# Nanobody design against a Thermoproteus TFIIB cyclin-like domain

The target is the transcription factor TFIIB cyclin-like domain-containing protein from an unclassified Thermoproteus, possibly a single domain of it.

Target sequence: MDAPGYILNTSIKVLESIDKRKIQGKNPRVVAGTIFYLVSNRYGLSYDKNNIAKRLNISKLSIRDTAVYLKKICKELR

Starting nanobody, numbered sequentially rather than by an antibody scheme: DVQLVESGGGVVQPGGSLRLSCVASGYLSDFFSIGWYRQAPGKEREKVAHIILIGILVYADSAKGRFTISRDESKNTVYLQMNSLRPEDTAAYYCRAIPLRNFRSYWGQGTLVTVSS

Computed backbone of the complex, before any changes:
């Protein structure tokens, strides 16, 4: 699975801006994968949640649930 | 703290090949991203190829079709196979890693690649 470079840059900026206290205790693989998923969708790229989940050995449901949470706490992801 | 050691640079003729290595002091699965930047004299540092979340590959347009990023998790090493090298590929090549625990950038010291006839 390949991604454009601007997806990496934007994902890093989101990760740097997010309040680390609000993601404390969450699985960092789930958080990072969900940020990548949300950023990709914002740019019109449709990466399959199943593919992301398989690559990261996490559940698709955890991405979906975490996406809802991250949108609440981070304006850059809305 | 993450330490990164690059190797494999050298002088090669146009059309040649080189393989760069980046040995990380930690597990590759602990990184959000790890990969390669380069900086030619007088130019800004630019992305070349990266691995995100242990499996998502990112290539710069200039690298697509010629360069391949890969990893060996047992050796905590990331490779850049560079084929069909051109004079414009001449640069210092740097390994960069961003750990999941703090999302800070860590850089290696660099390895020099010179492509000249």

Nothing here is measured: all structures and effects on binding are computed predictions.

## CDR2 and CDR3 along the target helices

I54V, in CDR2, is classified as affinity-neutral in the prediction. The isoleucine only grazes target R29 and R55, and valine still grazes R55, so the removed carbon probably contributes little. The starting design remains the template, the best design so far, on which each variant is built.

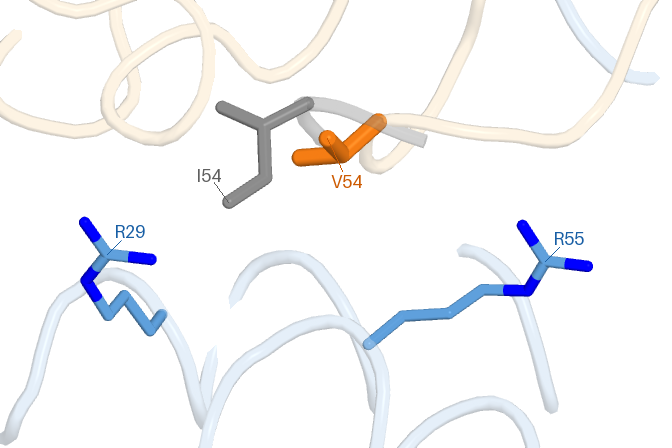
I54V beside target R29 and R55, with the old side chain gray, the new one orange and target residues blue. Dashes in these pictures mark polar contacts in a single prediction; a bond that most other predictions lack is treated as absent in the text.

The F103Y variant, in CDR3, is expected to keep roughly the template's affinity. Both rings lie against target L15, and tyrosine also reaches K20. The hydroxyl seems to be accommodated without benefit, and F103 stays.

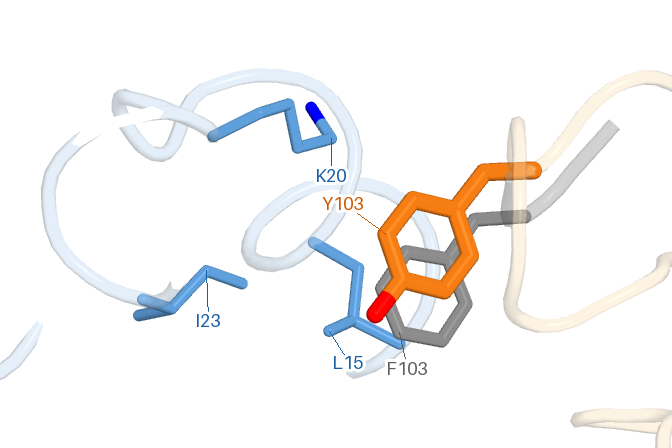
F103Y with target L15, K20 and I23.

Summary for I52W, in CDR2: a predicted setback. The isoleucine rests against target L8, whereas the tryptophan variant cannot be placed reliably on the target. The indole may be too bulky for this spot, and it is dropped.

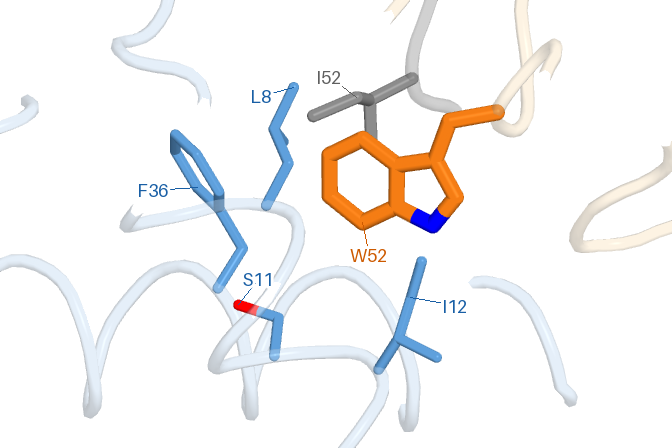
I52W with target L8, S11, I12 and F36.

Together, I54Y, G55W and F103V leave predicted binding about where it is. Y54 hydrogen-bonds to the backbone of target R55 and meets L56. W55 trades the glycine's backbone hydrogen bond to R55 for side-chain contact with target M1, I52 and R55, while V103 keeps L15 and adds E16. Gains and losses may cancel, and none of the edits is kept.

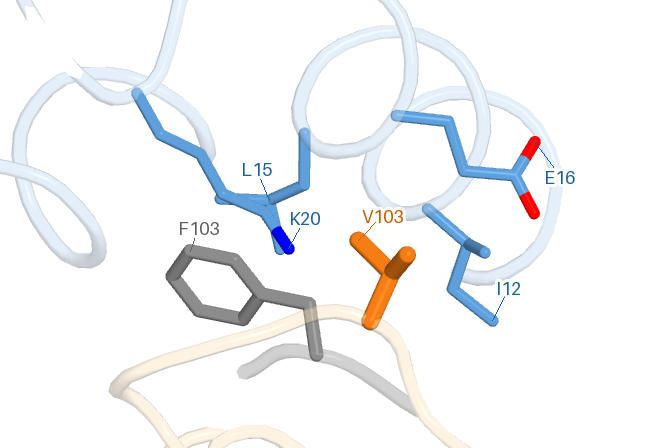
F103V with target I12, L15, E16 and K20.

Computed for L100N, in CDR3: essentially unaltered binding. Asparagine keeps the leucine's contact with target P28 and adds A32, which binder F32 loses. Binder S29 gains a hydrogen bond to target R29. Position 100 apparently need not be hydrophobic, but the template keeps leucine.

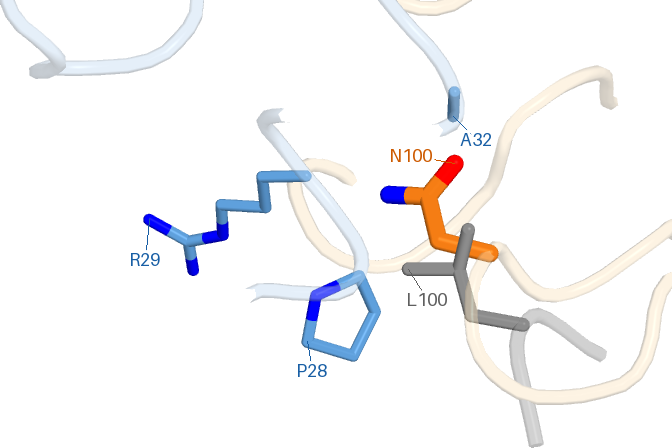
L100N with target P28, R29 and A32.

## CDR2 near target F36 and L56

The prediction classes L53F as affinity-neutral. Leucine sits against target A32, F36 and L56. Phenylalanine retains A32 and L56 but exchanges F36 for R29 and G33, while binder I54 settles against target R55. This looks like an even trade of packing, and L53 stays.

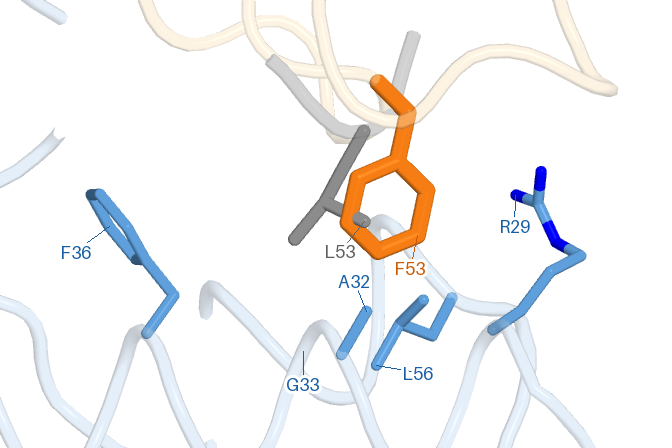
L53F with target R29, A32, G33, F36 and L56.

The L53S variant is predicted to lose much of its affinity. No dependable binding mode emerges, and the edit is discarded. A small, polar serine probably cannot cover the hydrophobic patch of target A32, F36 and L56 as leucine does.

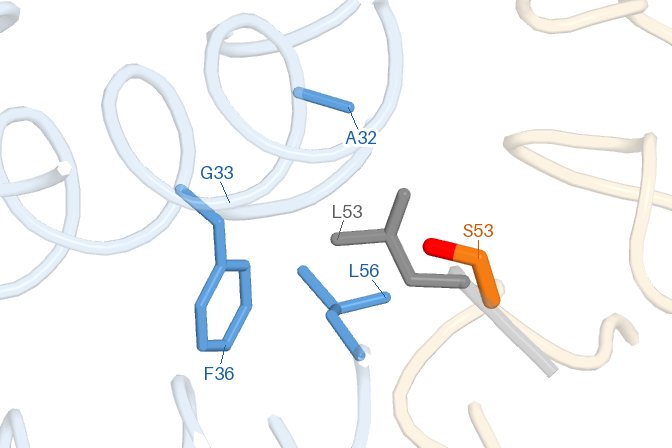
L53S with target A32, G33, F36 and L56.

For I56K, the computed result is a setback. The isoleucine lies between target M1 and F36, and with lysine the complex becomes uncertain. Placing a charge among these nonpolar groups is a plausible cost, so I56 remains.

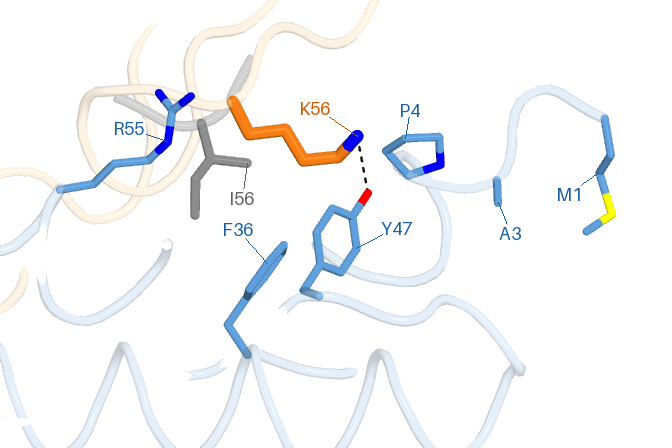
I56K with target M1, A3, P4, F36, Y47 and R55.

Basically, S33A, H50L and I54R together move predicted binding very little. A33, in CDR1, gives up a faint contact with target L8, L50 meets L8 as histidine does, and R54 only brushes target R55. Binder R96 gains a salt bridge to target E16 and binder I56 reaches R55, but framework K47 loses its hydrogen bond to target N9. These shifts may offset one another, and the template is unchanged.

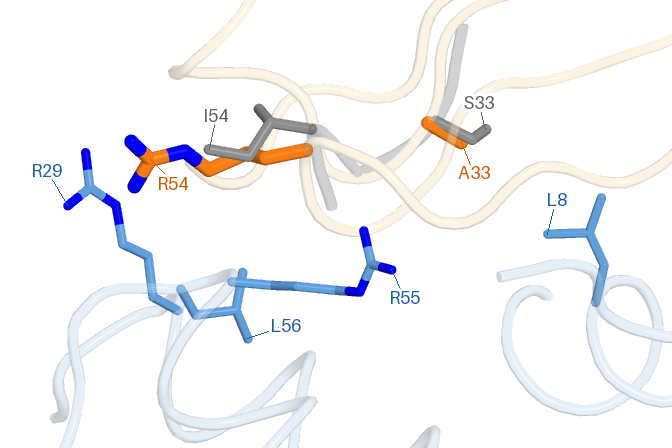
I54R and S33A with target L8, R29, R55 and L56.

## CDR1 and CDR2 between target S11 and F36

Computed for F32Y, I52L and I56V together: tighter binding. Y32, in CDR1, keeps the ring's contacts with target S11, L15 and A32 and adds a hydrogen bond to S11. Residue 52 moves from target L8 to F36, and V56 adds A3 to M1 and F36. Binder I54 gains target F36 and a backbone hydrogen bond to R55, and binder F103 reaches I23. The tyrosine hydroxyl suits a serine set among nonpolar residues, but no edit can be credited separately. All three enter the template.

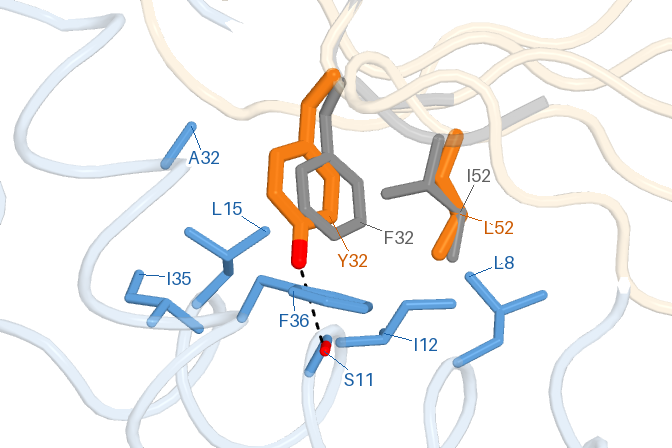
F32Y and I52L with target L8, S11, I12, L15, A32, I35 and F36.

On this template, L53F is predicted to be strongly affinity-reducing. Leucine here leans on target L56, and the phenylalanine variant has no reliable placement. Since the same edit is neutral in the starting design, the altered neighbors may leave less room for a ring. L53 stays.

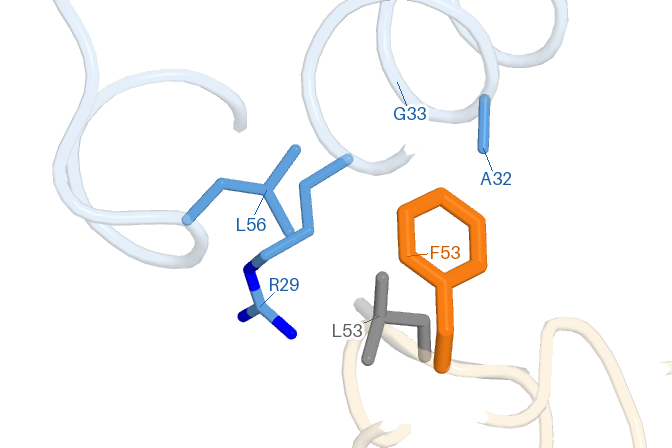
L53F with target R29, A32, G33 and L56.

The variant combining L52I, G55V and Y59A is expected to lose a great deal of affinity. In the template, L52 contacts target F36, G55 skims M1, and Y59 skims D2 and A3. The variant's pose is unresolved, and it is dropped. Valine may strain a backbone shape that glycine allows, although tryptophan is tolerated there in an earlier combination and the cause cannot be assigned.

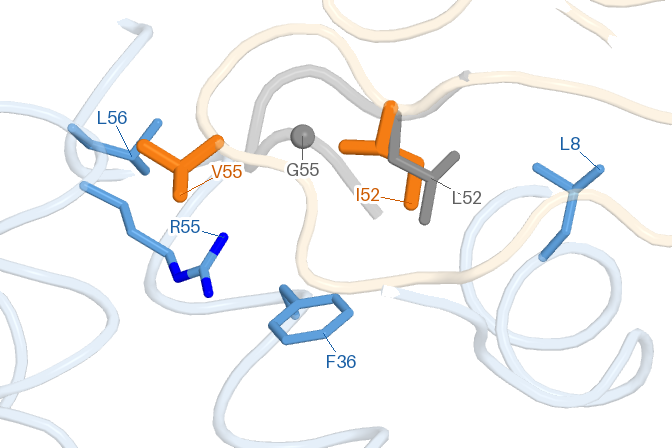
G55V and L52I, laid onto the template's pose, with target L8, F36, R55 and L56.

Summary for L53Y: a large predicted setback. Leucine's contact with target L56 gives way to an uncertain complex, as with phenylalanine. This again suggests that an aromatic ring fits poorly at 53 in this template, which keeps leucine.

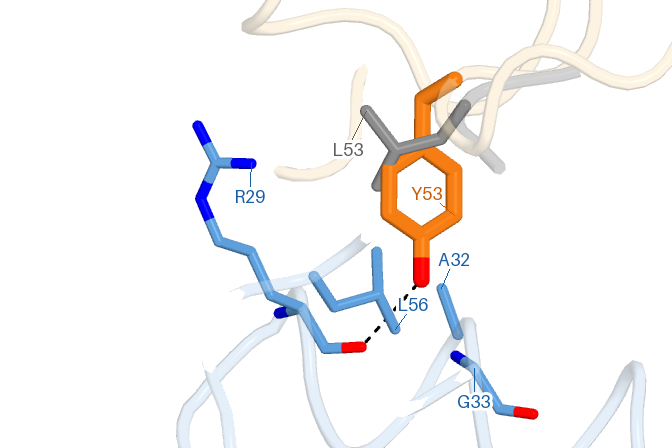
L53Y with target R29, A32, G33 and L56.

## CDR3 and its neighbors along target L8 to L15

I98N, in CDR3, pushes predicted binding upward. Isoleucine touches target I12, whereas asparagine touches L15. Binder Y32 gains target I35 and F36, and binder L53 regains F36. Lost are binder S29's backbone hydrogen bond to target R29, K47's contact with target G5 and V56's with target A3. The asparagine's own contact hardly explains the gain, which may come from neighboring loops seating better. N98 joins the template.

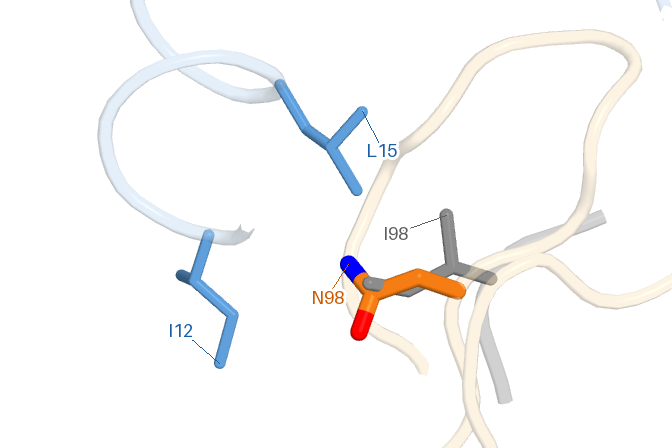
I98N with target I12 and L15.

Computed for L52M: tighter binding. Leucine in the current template contacts only target L8, while methionine spans I7, L8 and F36. Its long, flexible chain probably bridges these hydrophobic residues without the rigid bulk of tryptophan. M52 is carried forward.

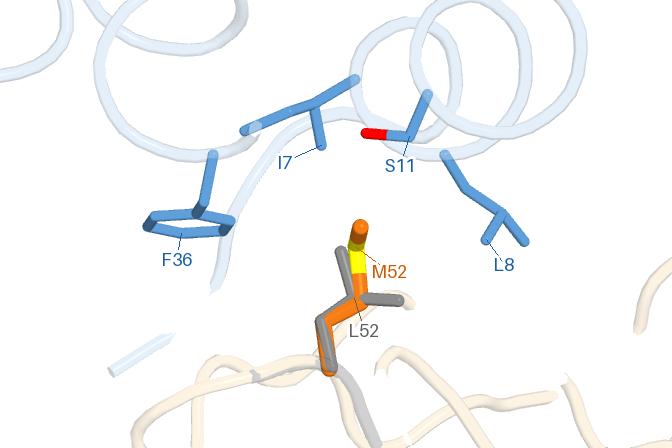
L52M with target I7, L8, S11 and F36.

The combination of S33Y, M52A and L53M is classified as strongly affinity-reducing in the prediction. The binder shifts on the target. Y33 meets target I12 where serine grazes L8, A52 retains only L8, and M53 leaves F36 and L56 for L8, S11, I12 and L15, keeping A32. Binder Y32 loses target S11 and A32 and hydrogen-bonds to E16 instead. The new contacts apparently cannot replace the old arrangement, though no single edit can be blamed. None is kept.

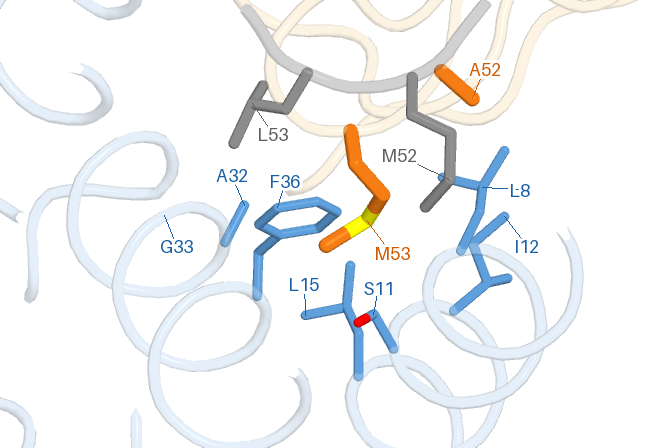
L53M and M52A with target L8, S11, I12, L15, A32, G33 and F36.

The F103I variant is predicted to lose affinity heavily. In this template the ring nestles among target L15, I18, K20, I23, V31, A32 and I35, whereas isoleucine reaches only E16. Binder Y32 also loses target I35 and F36, and M52 loses target I7. The ring seems to have become an anchor, which would explain why valine passes in an earlier combination, when F103 contacts only L15. F103 stays.

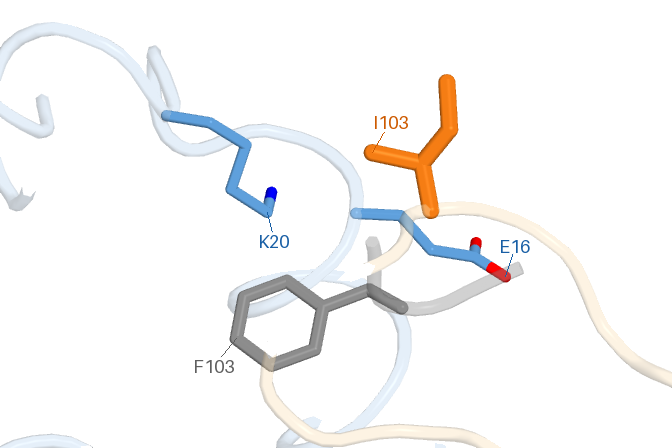
F103I, with the template laid onto the new pose, beside target E16 and K20.

Summary for L53H, I54Y and L100Q: a large predicted setback. In the template, L53 covers target A32, F36 and L56, I54 contacts F36, R55 and L56, and L100 meets R29. The variant yields no trustworthy complex and is discarded. A polar ring at 53 is a likely culprit given the other results there, but it is not tested alone.

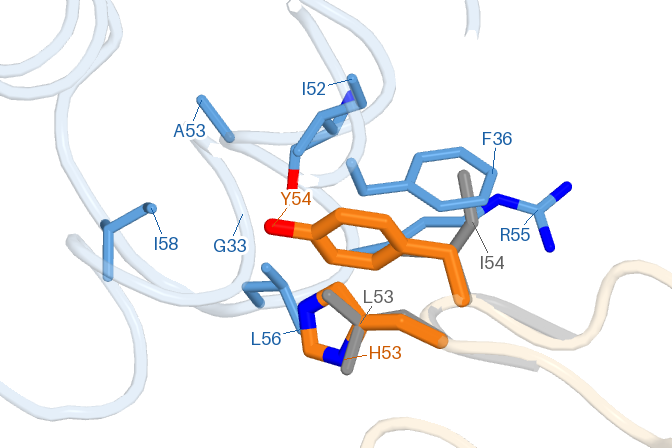
I54Y and L53H, laid onto the template's pose, with target G33, F36, I52, A53, R55, L56 and I58.

## The whole interface

The best design carries F32Y, I52M, I56V and I98N. It is predicted to bind far better than the starting nanobody, with a confidently modelled interface.

Final sequence: DVQLVESGGGVVQPGGSLRLSCVASGYLSDFYSIGWYRQAPGKEREKVAHIMLIGVLVYADSAKGRFTISRDESKNTVYLQMNSLRPEDTAAYYCRANPLRNFRSYWGQGTLVTVSS

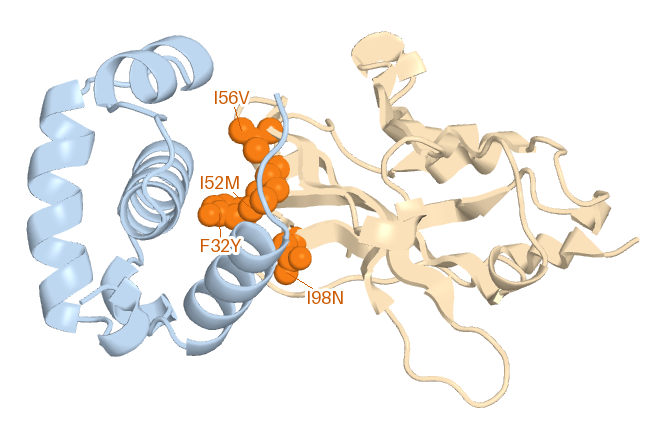
The final complex, with the target pale blue, the binder pale orange and side chains that differ from the start as orange spheres.

The predictions favor a binder that covers the target's hydrophobic helix faces with closely fitted side chains. Around target F36, that means flexible methionine at binder 52, leucine at 53 and small branched residues at 54 and 56. Around target L15, they favor phenylalanine at 103, asparagine at 98 and tyrosine at 32, which also hydrogen-bonds to target S11. Further hydrogen bonds join binder K47 to target N9, the backbone at binder I54 to target R55, and the backbone of binder L57 to that of target M1 and A3.

Positions 54 and 100 accept varied side chains in the starting design, without predicted gain. The predictions argue against tryptophan at 52, serine at 53 and lysine at 56 and, in the improved templates, against aromatic rings at 53 or isoleucine at 103. An edit that is tolerated early needs checking again once its neighbors change.